# Designing a nanobody against cytidine deaminase

The target is cytidine deaminase, an enzyme that converts cytidine to uridine. The site spans loops, helices and strands, mixing nonpolar patches with charged side chains and exposed backbone.

Target sequence: MNRQELITEALKARDMAYAPYSKFQVGAALLTKDGKVYRGCNIENAAYSMCNCAERTALFKAVSEGDTEFQMLAVAADTPGPVSPCGACRQVISELCTKDVIVVLTNLQGQIKEMTVEELLPGAFSSEDLHDERKL

Starting nanobody: EVQLLESGGGEVQPGGSLRLSCAASGFTVSDADLSWYRQAPGKQREWVSEIESDGKIFYAESVKGRFTISRDNAKNTLYLQMSSLRAEDTAVYYCAKTEEIFFHRQILHWGQGTLVTVKP

Predicted structure:
């Protein structure tokens, strides 16, 4: 499974979005180290705090199935530039993915912004921050 | 009220340089994700570059190594330094501010644009 194939999976996932309130459809595809793919799409709720982004949907699916080792996450939406995950989704990605996992952000025009998880949220709150008393 | 005002466009020879400016008001540039887009005649608006609030910088493949995005927090201004300009860089250039609304990030604010023409 290469980057372009995973982007295709993210685009397929986007078609399944439940986004009646924003009309903004996002798809994600998560590739495990052993080659399994988990798709996710955004699933909105009238109570906004209950909305779930595509990235989280894919990650939660994988973890709930016992898959915790990842290599690449692709996210796609109909945006003028490569889609940008919200801060909450970046924090979840940083929690569940190792720093070297590749995040591929794209749009329907094929523009790509590629980075590592470390680059996505370099100041992310982490379990190390909880144990480092100098930061508290 | 958020406002973005581009300037610095003009005519330039191939291989030349220009610096675009985007004066921001209604918010602090260091608190926002800001980007440059461009639209050539008859084409869709395309992403050029972004600087995120934490200072992380990204470029479209077509401009990597030739364009540099930056910001001046004291002047509340976003910049795009363009060098090694080519005919295909001819476009109206827009700065844009990304907002986080509900559960996703969108561009809600665009400047009016500044024209860059790379002469043959």
């Amino acid at each position: 499974m290469n980057r372009q194939e995973l982007i295709t999976e993210a685009l397929k996932a986007r078609d399944m979005a439940y986004a009646p309130y924003s009309k903004f459809q996002v798809g994600a595809a998560l590739l495990t180290k052993d080659g399994k793919v988990y798709r996710g799409c955004n699933i909105e709720n009238a109570a906004y705090s209950m909305c779930n982004c595509a990235e989280r949907t894919a990650l939660f699916k994988a973890v709930s199935e016992g898959d915790t080792e990842f290599q690449m996450l692709a996210v796609a939406a109909d945006t003028p530039g490569p889609v940008s995950p919200c801060g909450a989704c970046r924090q979840v990605i940083s929690e569940l993915c190792t720093k070297d996992v590749i995040v591929v952000l794209t749009n329907l025009q094929g523009q790509i912004k590629e980075m590592t998880v470390e680059e996505l949220l370099p100041g992310a709150f982490s379990s190390e921050d909880l144990h480092d008393e100098r930061k508290l | 009220e958020v406002q973005l005002l581009e300037s610095g466009g003009g005519e330039v020879q191939p291989g030349g340089s220009l610096r675009l400016s985007c004066a921001a008001s209604g918010f602090t540039v260091s608190d926002a994700d800001l980007s440059w887009y461009r639209q050539a005649p008859g084409k869709q608006r395309e992403w050029v570059s972004e600087i995120e609030s934490d200072g992380k910088i990204f470029y479209a493949e077509s401009v990597k190594g030739r364009f540099t995005i930056s910001r001046d927090n004291a002047k509340n201004t976003l910049y795009l330094q363009m060098s090694s300009l080519r005919a295909e860089d001819t476009a109206v250039y827009y700065c844009a501010k990304t907002e986080e609304i509900f559960f996703h990030r969108q561009i809600l604010h665009w400047g009016q644009g500044t024209l860059v023409t790379v002469k043959p």

All structures and binding outcomes here are predictions, and experiments might show something different. Residues are numbered sequentially along each chain, not by an antibody scheme. Each candidate alters the nanobody and is compared with the working design, the best so far.

## Candidate 1

What does glycine in place of Phe103 do in the CDR3 loop?

Result: The candidate ranks far lower. Phe103 rests against the target's Glu44 and Cys51, and with glycine no reliable binding pose emerges. Losing the ring probably removes important packing and may also loosen the loop.

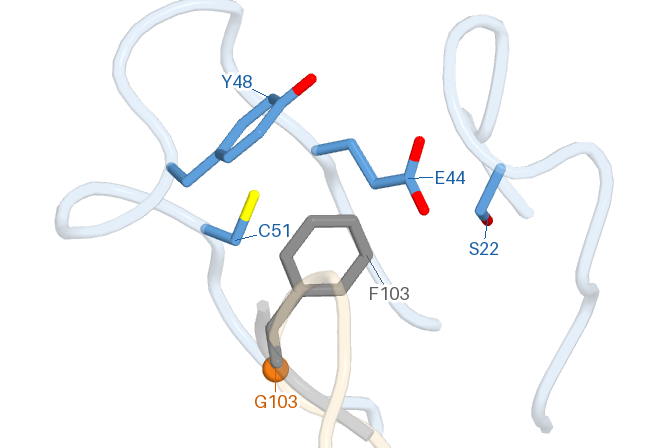
Glycine in place of Phe103 near target Ser22, Glu44, Tyr48 and Cys51, with the old side chain gray, the new residue orange and the target's residues blue. Each close-up shows one of several predicted models, with close polar atoms joined by dashes; a bond that most other predictions lack is treated as absent in the text.

## Candidate 2

How does CDR3 fare with tyrosine in place of both Glu100 and Phe102?

Result: This is a far poorer predicted binder. Glu100 touches target Cys86 and hydrogen-bonds to the backbone of Gly87, whereas Tyr100 lies against target Ser84 without that bond. Position 102 keeps its contact with target Tyr48. The lost bond is a plausible cause, though the two changes are not separated.

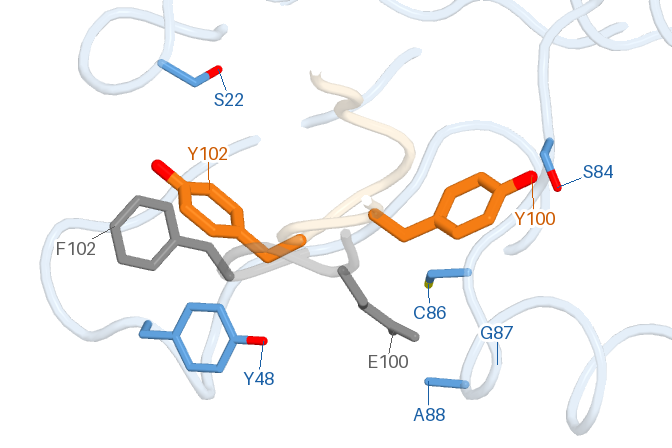
Tyrosine in place of Glu100 and Phe102, near target Tyr48, Ser84, Cys86 and Gly87.

## Candidate 3

What follows from proline in place of Ile107, in CDR3?

Result: It ranks higher and becomes the working design. Ile107 has no lasting target contact, while proline meets target Pro80, which the binder's Trp110 no longer touches. Binder Arg105 also gains a hydrogen bond to target Ser84. Proline restricts the backbone, so it may steady the loop as well as supply packing.

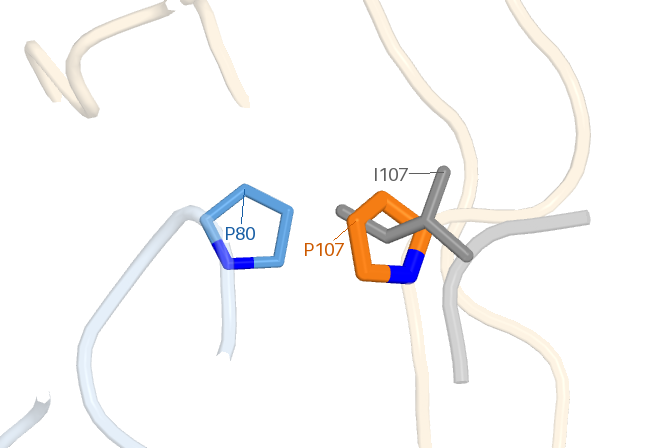
Proline in place of Ile107, beside target Pro80.

## Candidate 4

How does asparagine in place of Glu100 compare?

Result: The design ranks far lower. Asparagine keeps neither the contact with target Cys86 nor the bond to Gly87, and binder Arg105 lets go of target Ser84 and Pro85. Being polar is apparently not enough here: glutamate's reach, its charge or both seem to matter.

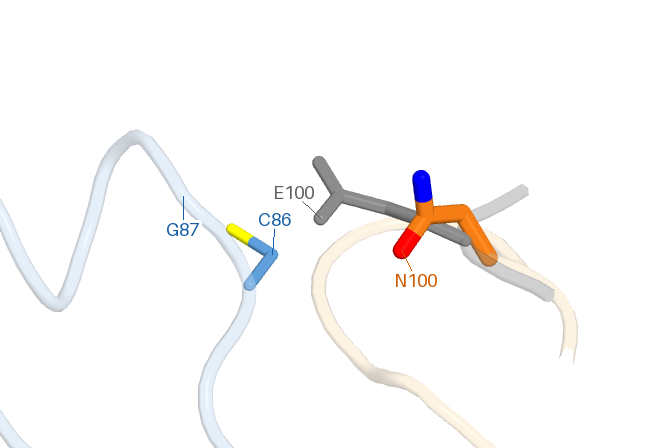
Asparagine in place of Glu100, near target Cys86 and Gly87.

## Candidate 5

With Pro107 present, what comes of tyrosine in place of both Glu100 and Phe102?

Result: The pair again gives a far poorer predicted binder. The original residues contact target Cys86, Gly87 and Tyr48, but this variant cannot be placed on the target with confidence. Pro107 evidently does not compensate.

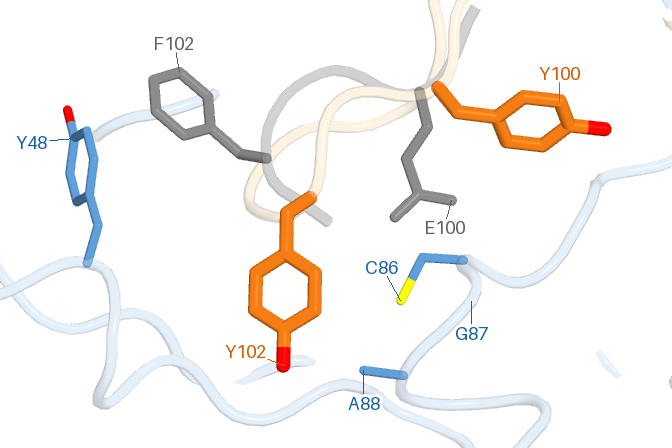
Tyrosine in place of Glu100 and Phe102, laid onto the earlier design's pose near target Tyr48, Cys86 and Gly87.

## Candidate 6

What about tyrosine in place of both Phe58, in CDR2, and Arg105, in CDR3?

Result: This candidate ranks lower. Either ring at 58 lies against target Lys113 and Met115. Tyr105, like arginine, touches target Ser84, Pro85 and Cys86, and it bonds to Ser84 backbone to backbone. It also meets target Arg90 without arginine's like charge. These contacts look reasonable and do not explain the drop.

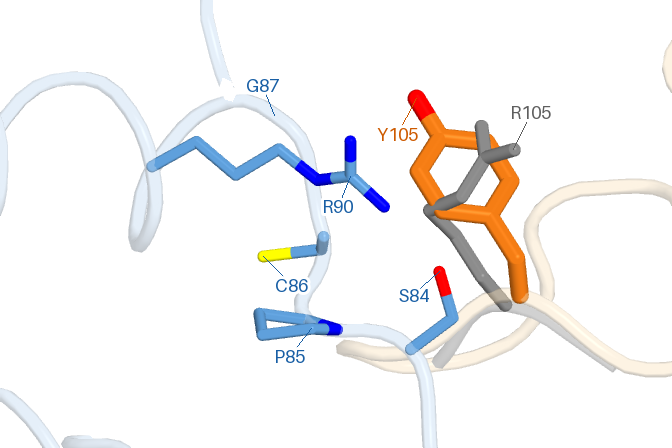
Tyrosine in place of Arg105, near target Ser84, Pro85, Cys86 and Arg90.

## Candidate 7

What happens with tyrosine in place of Lys56, in CDR2, and glycine in place of Arg105?

Result: The ranking falls sharply. In the working design, Lys56 bonds to the backbone of target Glu119 and Arg105 runs along target Ser84 to Cys86; the variant has no dependable pose. Glycine may leave CDR3 too flexible and poorly packed, but either change could be responsible.

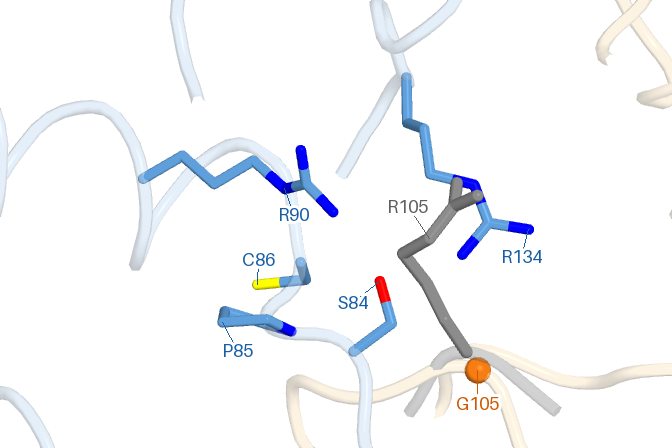
Glycine in place of Arg105, near target Ser84, Pro85, Cys86 and Arg90.

## Candidate 8

What is the effect of glutamine in place of Glu50, in CDR2?

Result: It makes a poorer predicted binder. The salt bridge to target Lys113 becomes a hydrogen bond. Glutamine is nearly the same size as glutamate, which suggests that the negative charge is what suits this spot.

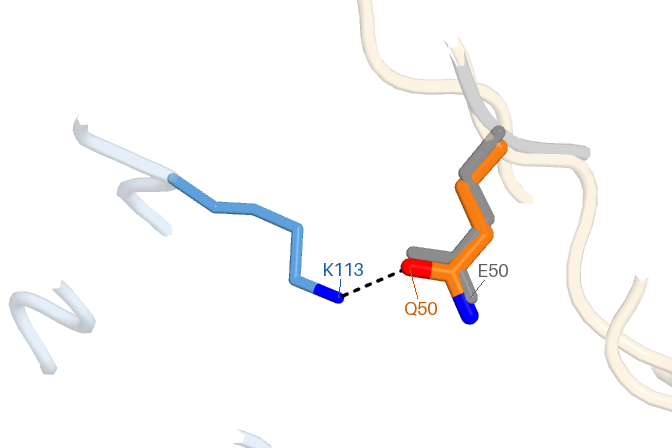
Glutamine in place of Glu50, beside target Lys113.

## Candidate 9

How do arginine in place of Lys56 and glutamine in place of Pro107 fare?

Result: Together they rank lower. Arg56 keeps the bond to target Glu119 but brings its positive charge near target Arg90, while Gln107 gives up the contact with target Pro80. The binder shifts, and its Glu100 loses the bond to target Gly87. Repulsion and a looser loop could both contribute.

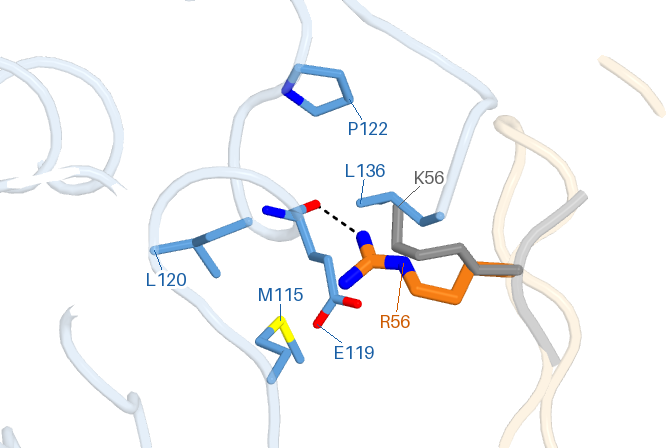
Arginine in place of Lys56, near target Met115, Glu119 and Pro122.

## Candidate 10

What do leucine in place of Glu100 and isoleucine in place of Pro107 bring?

Result: The candidate is a far poorer predicted binder. The old residues engage target Cys86, Gly87 and Pro80, and without them no convincing pose is found. Leucine's side chain cannot hydrogen-bond, and isoleucine undoes an earlier gain, so both probably carry a cost.

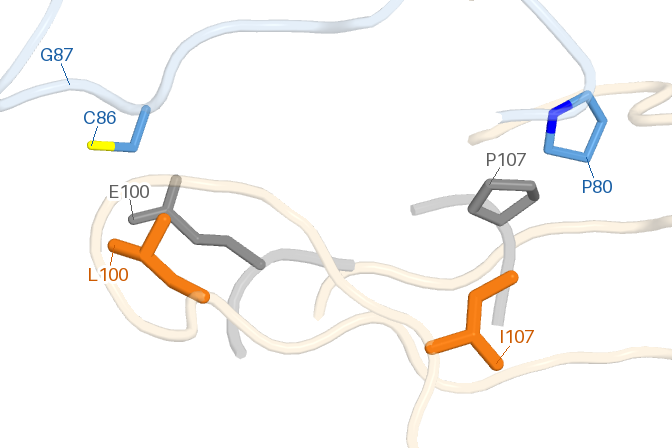
Leucine in place of Glu100 and isoleucine in place of Pro107, near target Pro80, Cys86 and Gly87.

## Candidate 11

Where does the design stand with asparagine in place of Phe58 and lysine in place of Phe103?

Result: It ranks far lower. Asn58 still touches target Lys113 but loses Met115, and Lys103 retains target Cys51 and Cys86 but loses Glu44. Binder Glu52 switches its salt bridge from target Lys113 to Arg90. Trading two aromatic rings for polar side chains likely weakens the packing, though each one's share is unknown.

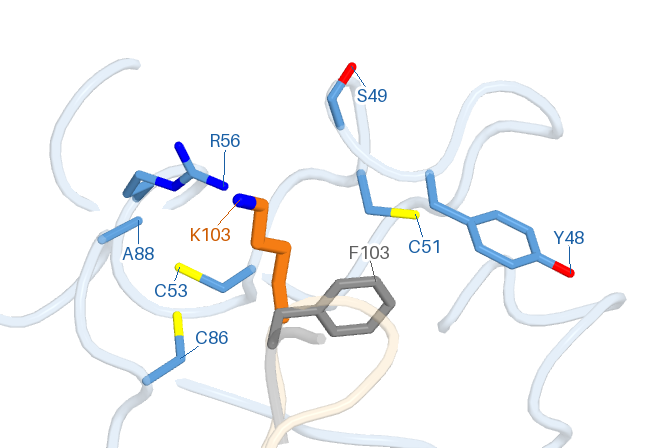
Lysine in place of Phe103, near target Tyr48, Cys51, Cys53 and Cys86.

## Candidate 12

What comes of leucine in place of both Lys56 and Phe102?

Result: This is a better predicted binder, and both leucines join Pro107 in the working design. Leu56 stays against target Glu119 without lysine's hydrogen bond, and Leu102 stays against target Tyr48. Nonpolar contact seems sufficient at both positions, but the contacts neither explain the gain nor show which change provides it.

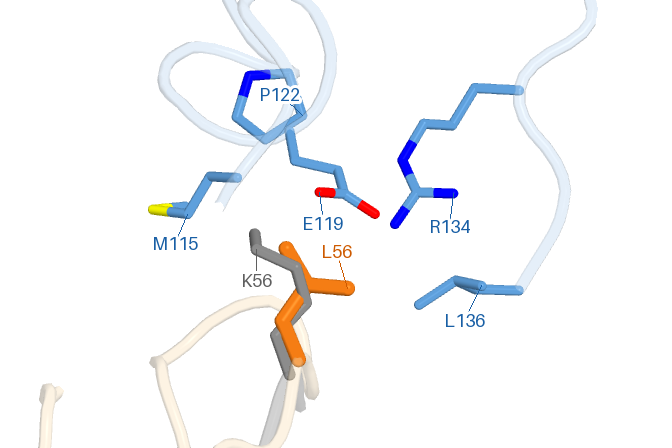
Leucine in place of Lys56, near target Met115, Glu119 and Pro122.

## Candidate 13

What does tyrosine in place of His104 do in CDR3?

Result: The ranking is about the same, so the change is not kept. Histidine touches target Phe24. Tyrosine also reaches target Val26, Cys53, Val83 and Pro85, and hydrogen-bonds to Glu55 and the backbone of Ala54. Meanwhile binder Phe103 loses target Tyr48, and binder Arg105 loses contacts with target Ser84, which may offset the gains.

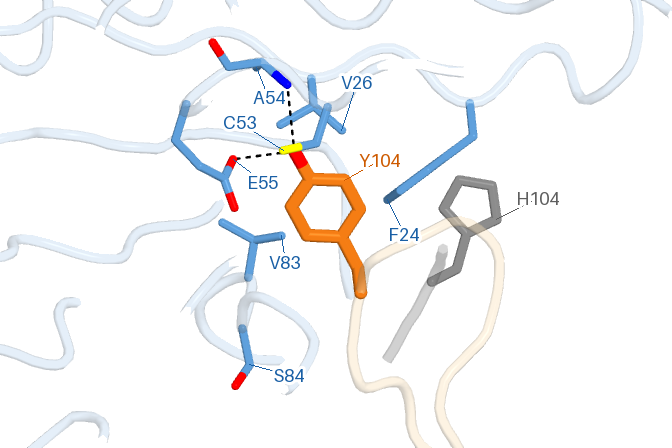
Tyrosine in place of His104, among target Phe24, Val26, Cys53, Ala54 and Glu55.

## Candidate 14

How do glutamine in place of Leu56 and phenylalanine in place of Glu100 compare?

Result: They rank far lower. Gln56 adds a bond to the backbone of target Glu119, but Phe100 abandons target Cys86 and Gly87 and finds no stable partner. The pose moves, parting binder Leu102 from target Tyr48. Given candidate 4, losing glutamate is the likelier cause.

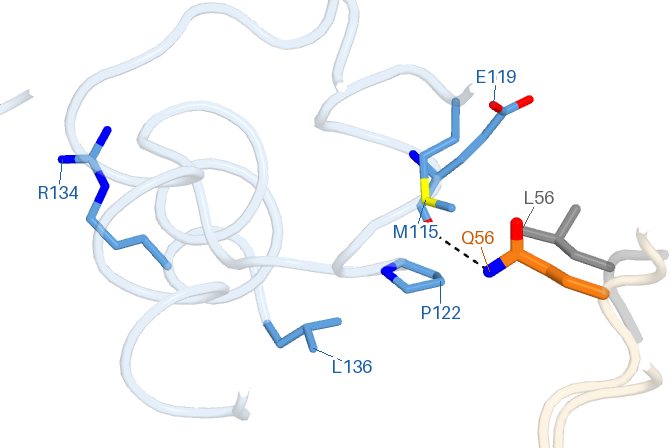
Glutamine in place of Leu56, near target Met115, Glu119 and Pro122.

## Candidate 15

What happens in CDR3 with alanine in place of Thr98 and tyrosine in place of His104?

Result: The pair ranks higher, and both enter the working design. Tyr104 again extends beyond target Phe24 to bond with Ala54 and Glu55. Neither threonine nor alanine at 98 holds a target contact, yet that change alone separates this candidate from candidate 13. The smaller residue may help the loop accommodate tyrosine, although alanine is not tested by itself.

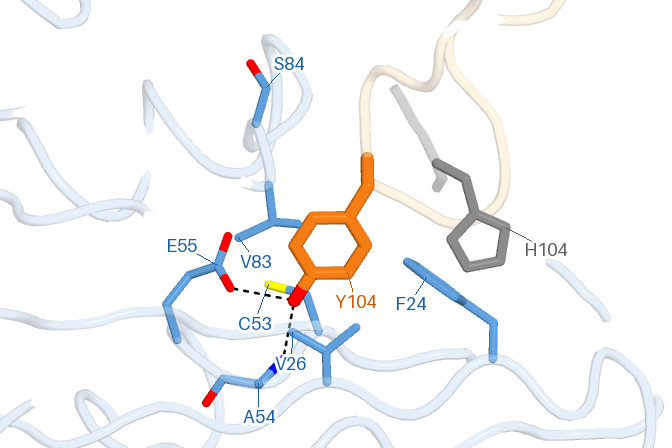
Tyrosine in place of His104, near target Phe24, Cys53, Ala54, Glu55 and Val83.

## Candidate 16

What follows from arginine in place of Glu50 and tyrosine in place of Glu100?

Result: A far poorer predicted binder emerges. Position 50 trades its salt bridge with target Lys113 for a bond to the backbone of Pro82, and position 100 loses target Cys86 and Gly87. The binder shifts, breaking the hydrogen bonds from its framework residues Tyr37 and Trp47 to target Gly81 and Gln111. Both changes probably hurt, since replacing either glutamate alone also lowers the ranking.

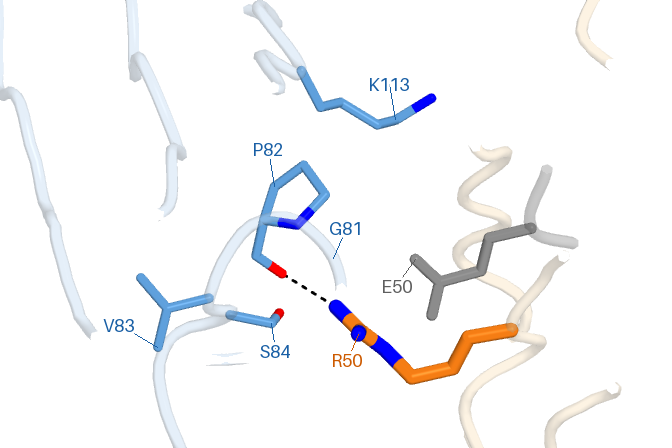
Arginine in place of Glu50, near target Gly81, Pro82 and Lys113.

## Which design ranks highest?

Candidate 15 is the best overall and a far better predicted binder than the start. It carries Leu56, Ala98, Leu102, Tyr104 and Pro107.

Final sequence: EVQLLESGGGEVQPGGSLRLSCAASGFTVSDADLSWYRQAPGKQREWVSEIESDGLIFYAESVKGRFTISRDNAKNTLYLQMSSLRAEDTAVYYCAKAEEILFYRQPLHWGQGTLVTVKP

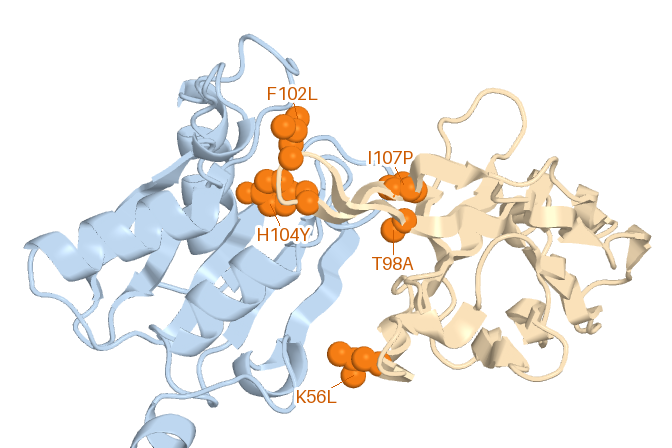
The whole final complex, with the target pale blue, the binder pale orange and the side chains that differ from the start as orange spheres.

## What does this target want from a binder?

In CDR3, the predictions favor glutamate at 100 to bond with the backbone of target Gly87, phenylalanine at 103 against the target's cysteines, and proline at 107 against target Pro80. Tyrosine at 104 reaches target Ala54 and Glu55, but improves the ranking only alongside alanine at 98. Arginine stays at 105 despite nearby target Arg90, though its replacements are tested only in pairs.

In CDR2, they favor a negative charge at 50, facing target Lys113. The best design also keeps Phe58 against target Met115, and leucine at 56 is favored together with leucine at 102. Binder Glu52, Tyr37 and Trp47 supply salt bridges, packing and hydrogen bonds, but are never varied.

The predictions argue against replacing Glu100, removing the ring at 103, or neutralizing or reversing the charge at 50. They also caution against choosing a side chain merely because it touches more of the target.